# Editing a minibinder against a lipopolysaccharide heptosyltransferase family protein

The target was a lipopolysaccharide heptosyltransferase family protein from a Gammaproteobacteria bacterium.

Target sequence: MERENKRFLIALLRFHGDMVLITPLISTIKRLYPHATIDVLVYKGTAKVLLDDYRINKTYEAHLSSETSFLKKIYKEIRLCLDLKKEKYDYAIFLTTQWRMALFSRLISDAKRAGVGDPKRRGAFWKNSFDVIFPEVGDNHILERKTLILNFFRF

Starting binder sequence: SREARRRELFQEMKVIIANEGRPIMAKAAQLKRMKADFERRRNNFPSEGDKARAAEEINDTTSEVGYMIDSMLQKALRILEQIDAL

A model of the two together, with the target as the first chain:
Amino acid sequence: MERENKRFLIALLRFHGDMVLITPLISTIKRLYPHATIDVLVYKGTAKVLLDDYRINKTYEAHLSSETSFLKKIYKEIRLCLDLKKEKYDYAIFLTTQWRMALFSRLISDAKRAGVGDPKRRGAFWKNSFDVIFPEVGDNHILERKTLILNFFRF
Amino acid sequence: SREARRRELFQEMKVIIANEGRPIMAKAAQLKRMKADFERRRNNFPSEGDKARAAEEINDTTSEVGYMIDSMLQKALRILEQIDAL
Repeated sequence: MERENKRFLIALLRFHGDMVLITPLISTIKRLYPHATIDVLVYKGTAKVLLDDYRINKTYEAHLSSETSFLKKIYKEIRLCLDLKKEKYDYAIFLTTQWRMALFSRLISDAKRAGVGDPKRRGAFWKNSFDVIFPEVGDNHILERKTLILNFFRF
Repeated sequence: SREARRRELFQEMKVIIANEGRPIMAKAAQLKRMKADFERRRNNFPSEGDKARAAEEINDTTSEVGYMIDSMLQKALRILEQIDAL
């Protein structure tokens, strides 16, 4: 029997302001997929506004510069990647343009994956890390990004 | 023993990171120099075509660094999976 409960990852590695993108996107996903499981990937300490949102199943935290040794930092990154891969997401939406987003996307390649464009991310490595890339948009971006992301989930 | 095998696998992961990390660091340093040169020449390229070629070289080198890092991480991930299976 085909599973109707789709598993979504929403990744947003920002400190301020951009958290407003997650709430409307969760609402849209739940409207389209009422039984969806939604996990988020955020910087440690930036998910406070999301802590009481019952629609979020699990919050993964990406570490910042913790002054941990280089090897320990790499090990933690690899461990996070493996944990995300084991979740077997159906869809993943990467809302920011850190290099590590492309690495996460490549490690969960069984998912249908959306990234965002950026002037510094025009090379083949970035473009080939996602199934679709939403275009670069101007300063009035929240509504345009939401619309483009919604088109990602249409037949 | 499981402890001996775990130590062996961690050592293999460290070796991969060290061996593959050196060429990655070298290519990243090359990329940093290319970006600095591009910024210095930003308004002084002989032609729009020369500027476009320089930008394309930066994009290609950036992608090369990305592929090198991805390759290293895939190898390290496979070892971590073996460690977890112990």

All structures and binding outcomes here were computed, not measured.

## The middle of the binder's second helix

In the first trial, glutamine in place of the binder's Asp70 was predicted to help binding. Aspartate had formed a salt bridge with the target's Arg106. Glutamine made a neutral hydrogen bond instead, still resting against Arg106 and Phe125. The binder's Leu73 also picked up the target's Ile74 and Leu107, and the binder's Ile17 reached the target's Phe70. The benefit may have come from this wider nonpolar packing more than from glutamine itself. This design became the template, the basis for further edits.

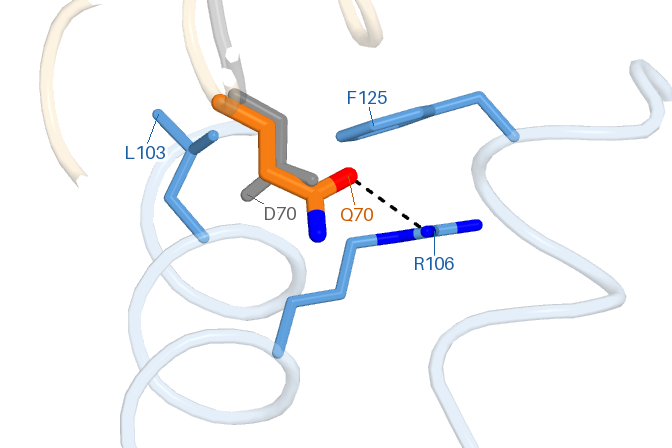
Glutamine in place of Asp70, with the old side chain gray, the new one orange, and the target's Leu103, Arg106 and Phe125 blue. Here and below, any dashes link polar atoms that lie close in one sampled model; the discussion ignores those that don't recur across predictions.

Methionine in place of the binder's Gln74 probably meant a loss in predicted affinity. Glutamine had only grazed the target's Leu107, whereas methionine lay against it, and the binder's Leu77 gained the target's Lys85. However, the binder's Leu73 lost the target's Ile74, which perhaps outweighed those additions. Gln74 stayed.

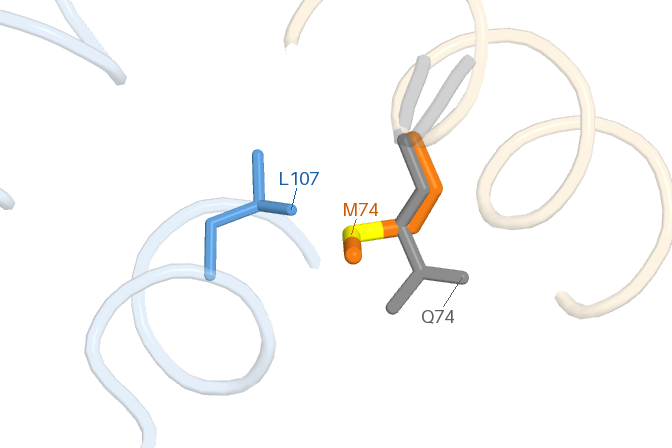
Methionine in place of Gln74, shown with the target's Leu107.

According to the prediction, valine in place of the binder's Ala76 made it far worse at holding the target. Both side chains touched the target's Ile78. The binder's Leu80 gained the target's Tyr75, but the contact between binder Leu73 and target Ile74 disappeared again. Valine is bulkier than alanine and less suited to a helix, so it may have crowded a close-fitting spot. The template kept alanine.

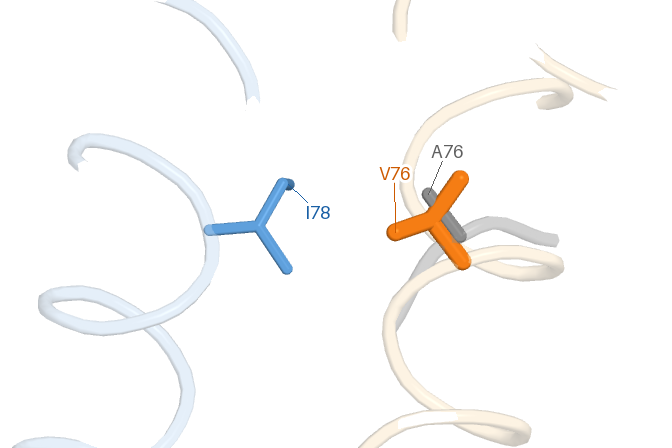
Valine in place of Ala76, shown with the target's Ile78.

With tyrosine in place of its Leu73, the binder was expected to be superior to the template. Leucine had sat among the target's Ile74, Ile78, Leu103 and Leu107. Tyrosine kept them all and extended to the target's Glu77. Its ring plausibly filled this hydrophobic patch more fully, with a hydroxyl suited to a polar rim. Tyr73 entered the template.

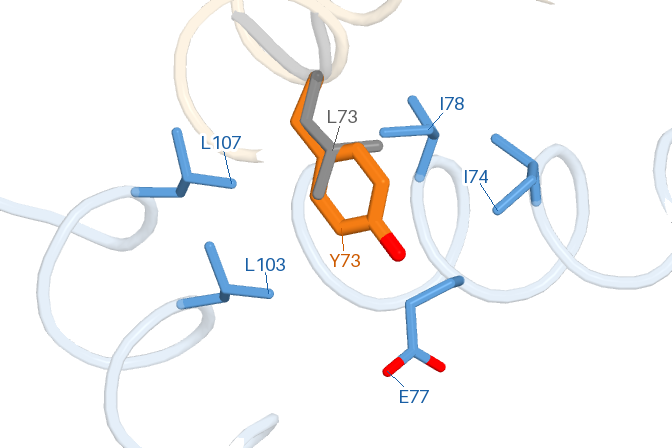
Tyrosine in place of Leu73, shown with the target's Ile74, Glu77, Ile78, Leu103 and Leu107.

## Toward the end of the second helix

Tryptophan in place of the binder's Leu80 was modelled as binding-neutral. It preserved leucine's contacts with the target's Ile78, Arg79 and Leu82 and added Tyr75. That target tyrosine also gained the binder's Ile17 but lost Phe10, so the larger ring seemed mostly to redistribute the packing. Leucine was retained.

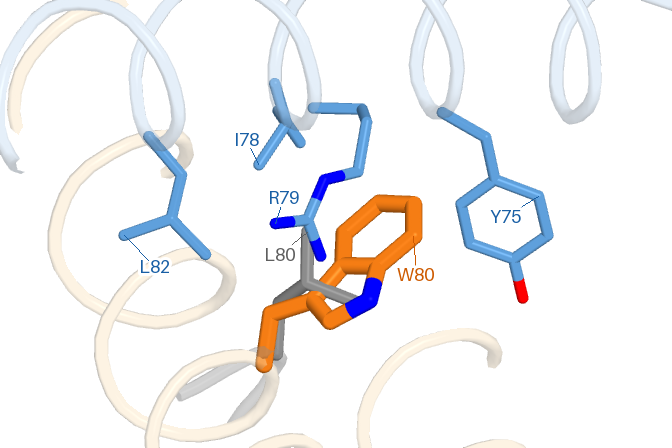
Tryptophan in place of Leu80, shown with the target's Tyr75, Ile78, Arg79 and Leu82.

For tyrosine in place of the binder's Leu80, the computed result was a likely drop in affinity. Tyrosine met the same target residues as leucine, without tryptophan's reach to Tyr75. The binder's Phe10 again lost Tyr75, while its Ile17 traded the target's Phe70 for Tyr75 and its Leu77 gained the target's Lys85. This ring may have unsettled the first helix with less compensation than tryptophan offered. The edit was dropped.

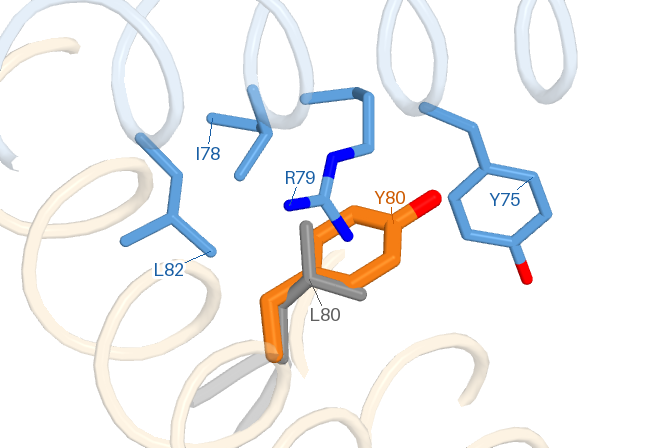
Tyrosine in place of Leu80, shown with the target's Tyr75, Ile78, Arg79 and Leu82.

Isoleucine in place of the binder's Leu77 left its predicted hold on the target no better or worse. The side chain exchanged the target's Leu82 for Leu107, and the binder's Tyr73 lost the target's Leu103. One nonpolar partner apparently served about as well as another, and the template was unchanged.

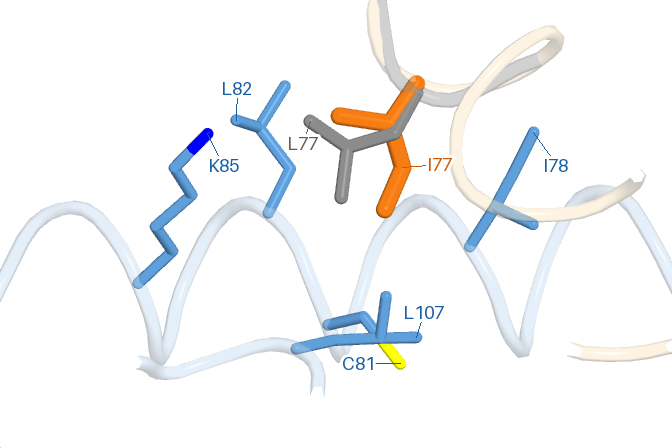
Isoleucine in place of Leu77, shown with the target's Ile78, Cys81, Leu82, Lys85 and Leu107.

## Facing the target's Trp99 and Phe125

With leucine installed in place of Gly66, the binder was predicted to outperform the template. Glycine, which has no side chain, had scarcely reached the target's Trp99, Leu103 and Phe125. Leucine settled against the rings of Trp99 and Phe125. The gain came even though the binder's Ser63 lost its hydrogen bonds to the target backbone at Ala124 and Phe125, and the binder's Gln70 lost Phe125. Covering aromatic surface probably repaid those losses, and leucine also favors a helix more than glycine does. Leu66 was carried forward.

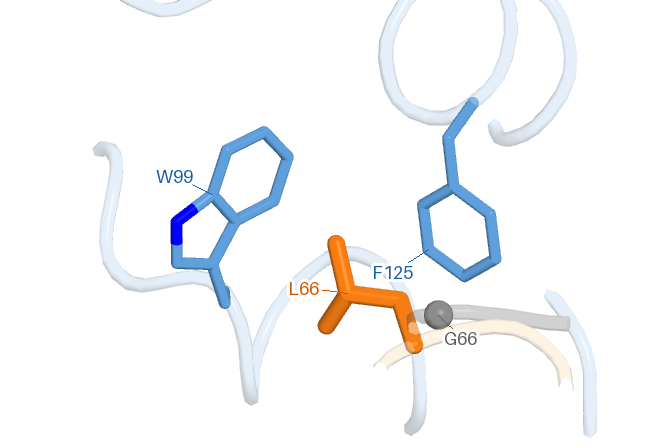
Leucine in place of Gly66, shown with the target's Trp99 and Phe125.

Phenylalanine in place of the binder's Tyr67 was neutral for predicted binding. Either ring leaned on the target's Phe125, suggesting that the hydroxyl contributed little in this template. Tyrosine stayed.

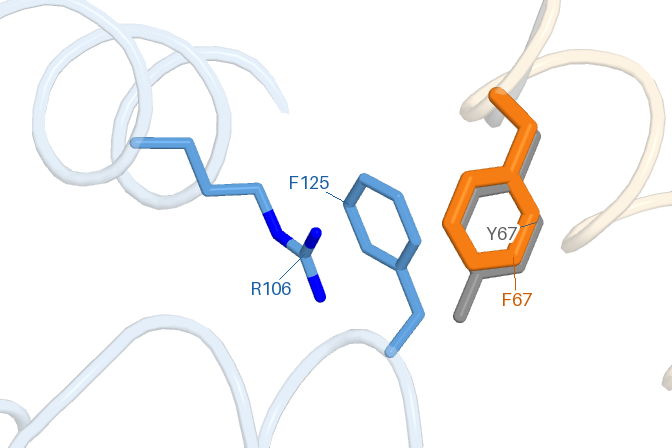
Phenylalanine in place of Tyr67, shown with the target's Arg106 and Phe125.

Alanine in place of the binder's Tyr67 probably made no real difference to computed affinity. Most of the contact with the target's Phe125 went away, so even the ring appeared dispensable, perhaps because the binder's Leu66 already covered that residue. The edit was not adopted.

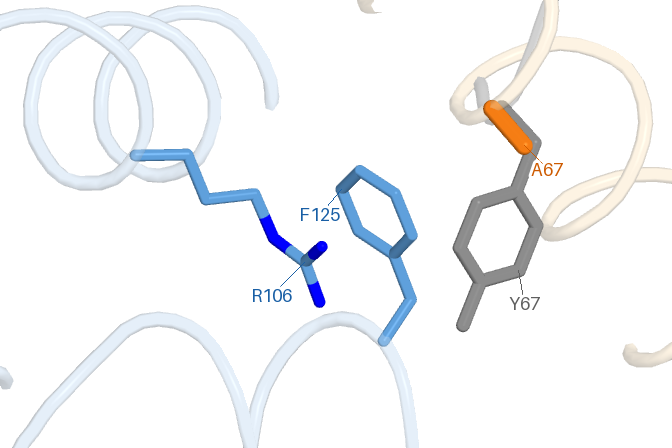
Alanine in place of Tyr67, shown with the target's Arg106 and Phe125.

## Along the binding face of the second helix

According to the prediction, methionine in place of the binder's Leu77 neither tightened nor loosened its hold. In this template, leucine only brushed the target's Ile78, Cys81, Leu82, Lys85 and Leu107. Flexible methionine made fuller contact with all but Lys85, and the binder's Leu80 gained the target's Tyr75. The salt bridge from binder Glu81 to target Lys85 was lost, possibly offsetting the added packing. Leu77 remained.

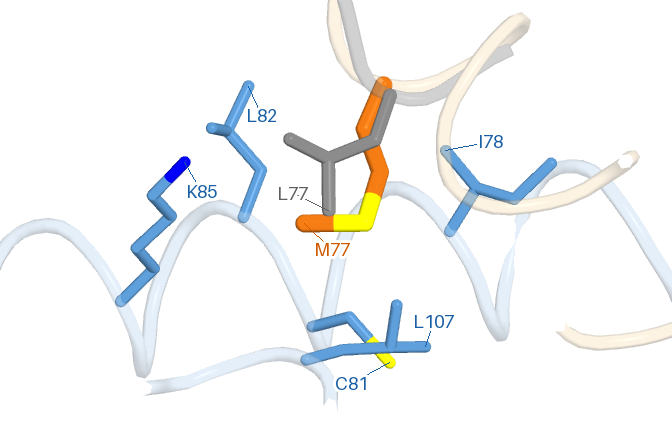
Methionine in place of Leu77, shown with the target's Ile78, Cys81, Leu82, Lys85 and Leu107.

With valine in place of its Tyr67, the binder was expected to be equivalent to the template. Valine touched the target's Phe125 as tyrosine had. Together with phenylalanine and alanine, it suggested a position largely indifferent to side-chain size. The template kept tyrosine.

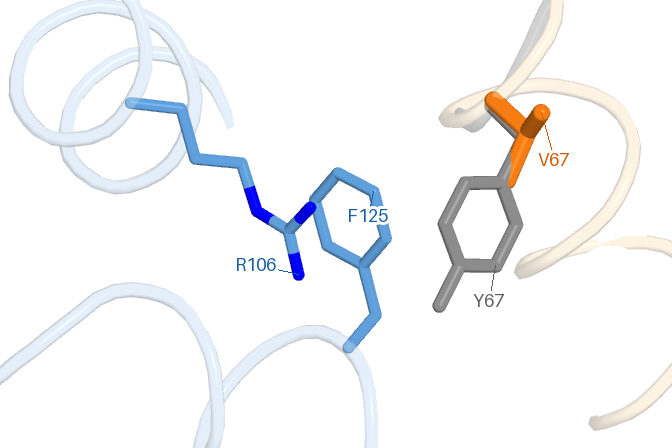
Valine in place of Tyr67, shown with the target's Arg106 and Phe125.

Tyrosine in place of the binder's Gln70 was computed to be binding-neutral. It gave up the hydrogen bond to the target's Arg106 but lay against Arg106, Leu107 and Phe125. The binder's Tyr73 regained the target's Leu103, while the binder's Gln74 lost Leu107. Ring packing seemed to substitute for the polar contact without surpassing it, and glutamine stayed.

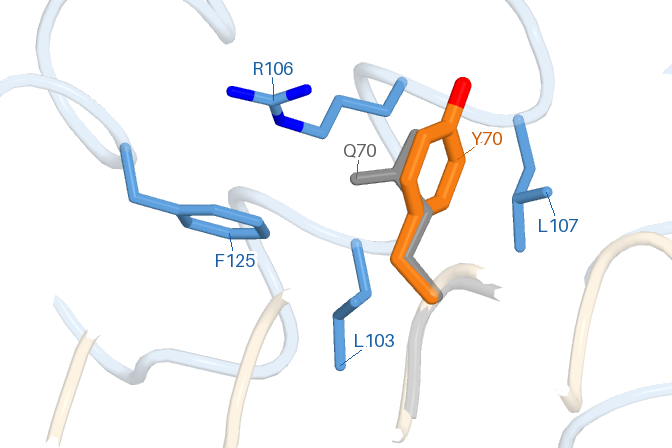
Tyrosine in place of Gln70, shown with the target's Leu103, Arg106, Leu107 and Phe125.

Aspartate in place of the binder's Gln70, a return to the starting residue, likely left predicted affinity about level. The salt bridge to the target's Arg106 and the contact with Phe125 came back. The binder's Gln74 hydrogen-bonded to the Arg106 backbone, and its Tyr73 and Leu77 gained the target's Leu103 and Ile78, respectively. Glutamine's earlier advantage thus seemed to depend on its surroundings, which now included the binder's Leu66 and Tyr73. The template nonetheless kept Gln70.

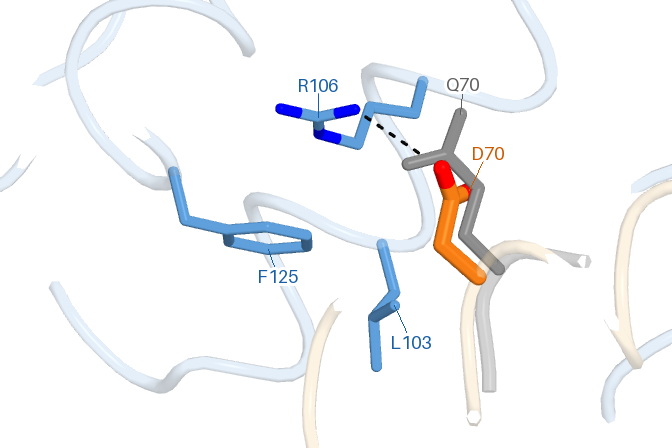
Aspartate in place of Gln70, shown with the target's Leu103, Arg106 and Phe125.

Tryptophan in place of the binder's Leu80, now with Leu66 present, gave a modelled hold no better or worse than the template's. It again added the target's Tyr75 to Ile78, Arg79 and Leu82. On the binder's first helix, Lys14 exchanged the target's Leu71 for Tyr75, and Ile17 exchanged the target's Phe70 for Tyr75 and Ile78. These trades apparently balanced, and leucine was retained.

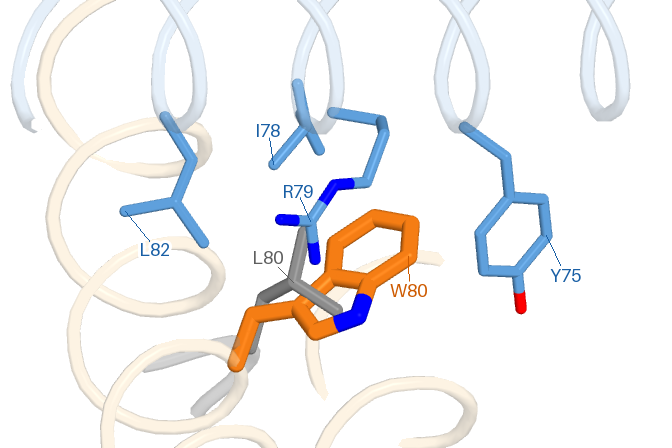
Tryptophan in place of Leu80 on the Leu66 template, shown with the target's Tyr75, Ile78, Arg79 and Leu82.

## The interface as a whole

The best design carried leucine in place of Gly66, glutamine in place of Asp70 and tyrosine in place of Leu73. It was predicted to bind far better than the starting design, with a confidently modelled interface.

Final binder sequence: SREARRRELFQEMKVIIANEGRPIMAKAAQLKRMKADFERRRNNFPSEGDKARAAEEINDTTSEVLYMIQSMYQKALRILEQIDAL

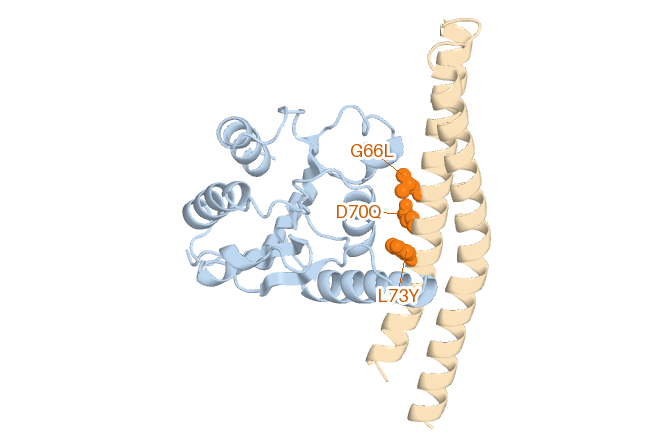
The final complex, with the target pale blue, the binder pale orange, and side chains that differ from the start as orange spheres.

The predictions favored a binder that covered the target's hydrophobic helical surface with well-fitted side chains. On the binder's second helix, that meant leucine at 66 against the target's Trp99 and Phe125, tyrosine at 73 over Ile74, Ile78 and Leu107, and a small alanine at 76 beside Ile78. Binder position 80 suited leucine or tryptophan against the target's Ile78, Arg79 and Leu82.

Other modelled contacts were never edited directly. The binder's Phe10, Met13, Lys14 and Ile17 covered the target's Phe70, Leu71, Ile74 and Tyr75. Its acidic Glu81 paired with the target's Lys85, and its Asp84 with Arg79 and Lys86.

Binder positions 67 and 77 tolerated every nonpolar replacement tried. Once Leu66 and Tyr73 were present, position 70 accepted glutamine, aspartate or tyrosine opposite the target's Arg106. The predictions argued against methionine at binder position 74, tyrosine at 80 and especially valine at 76. Each added bulk or nonpolar surface while an existing contact elsewhere was lost.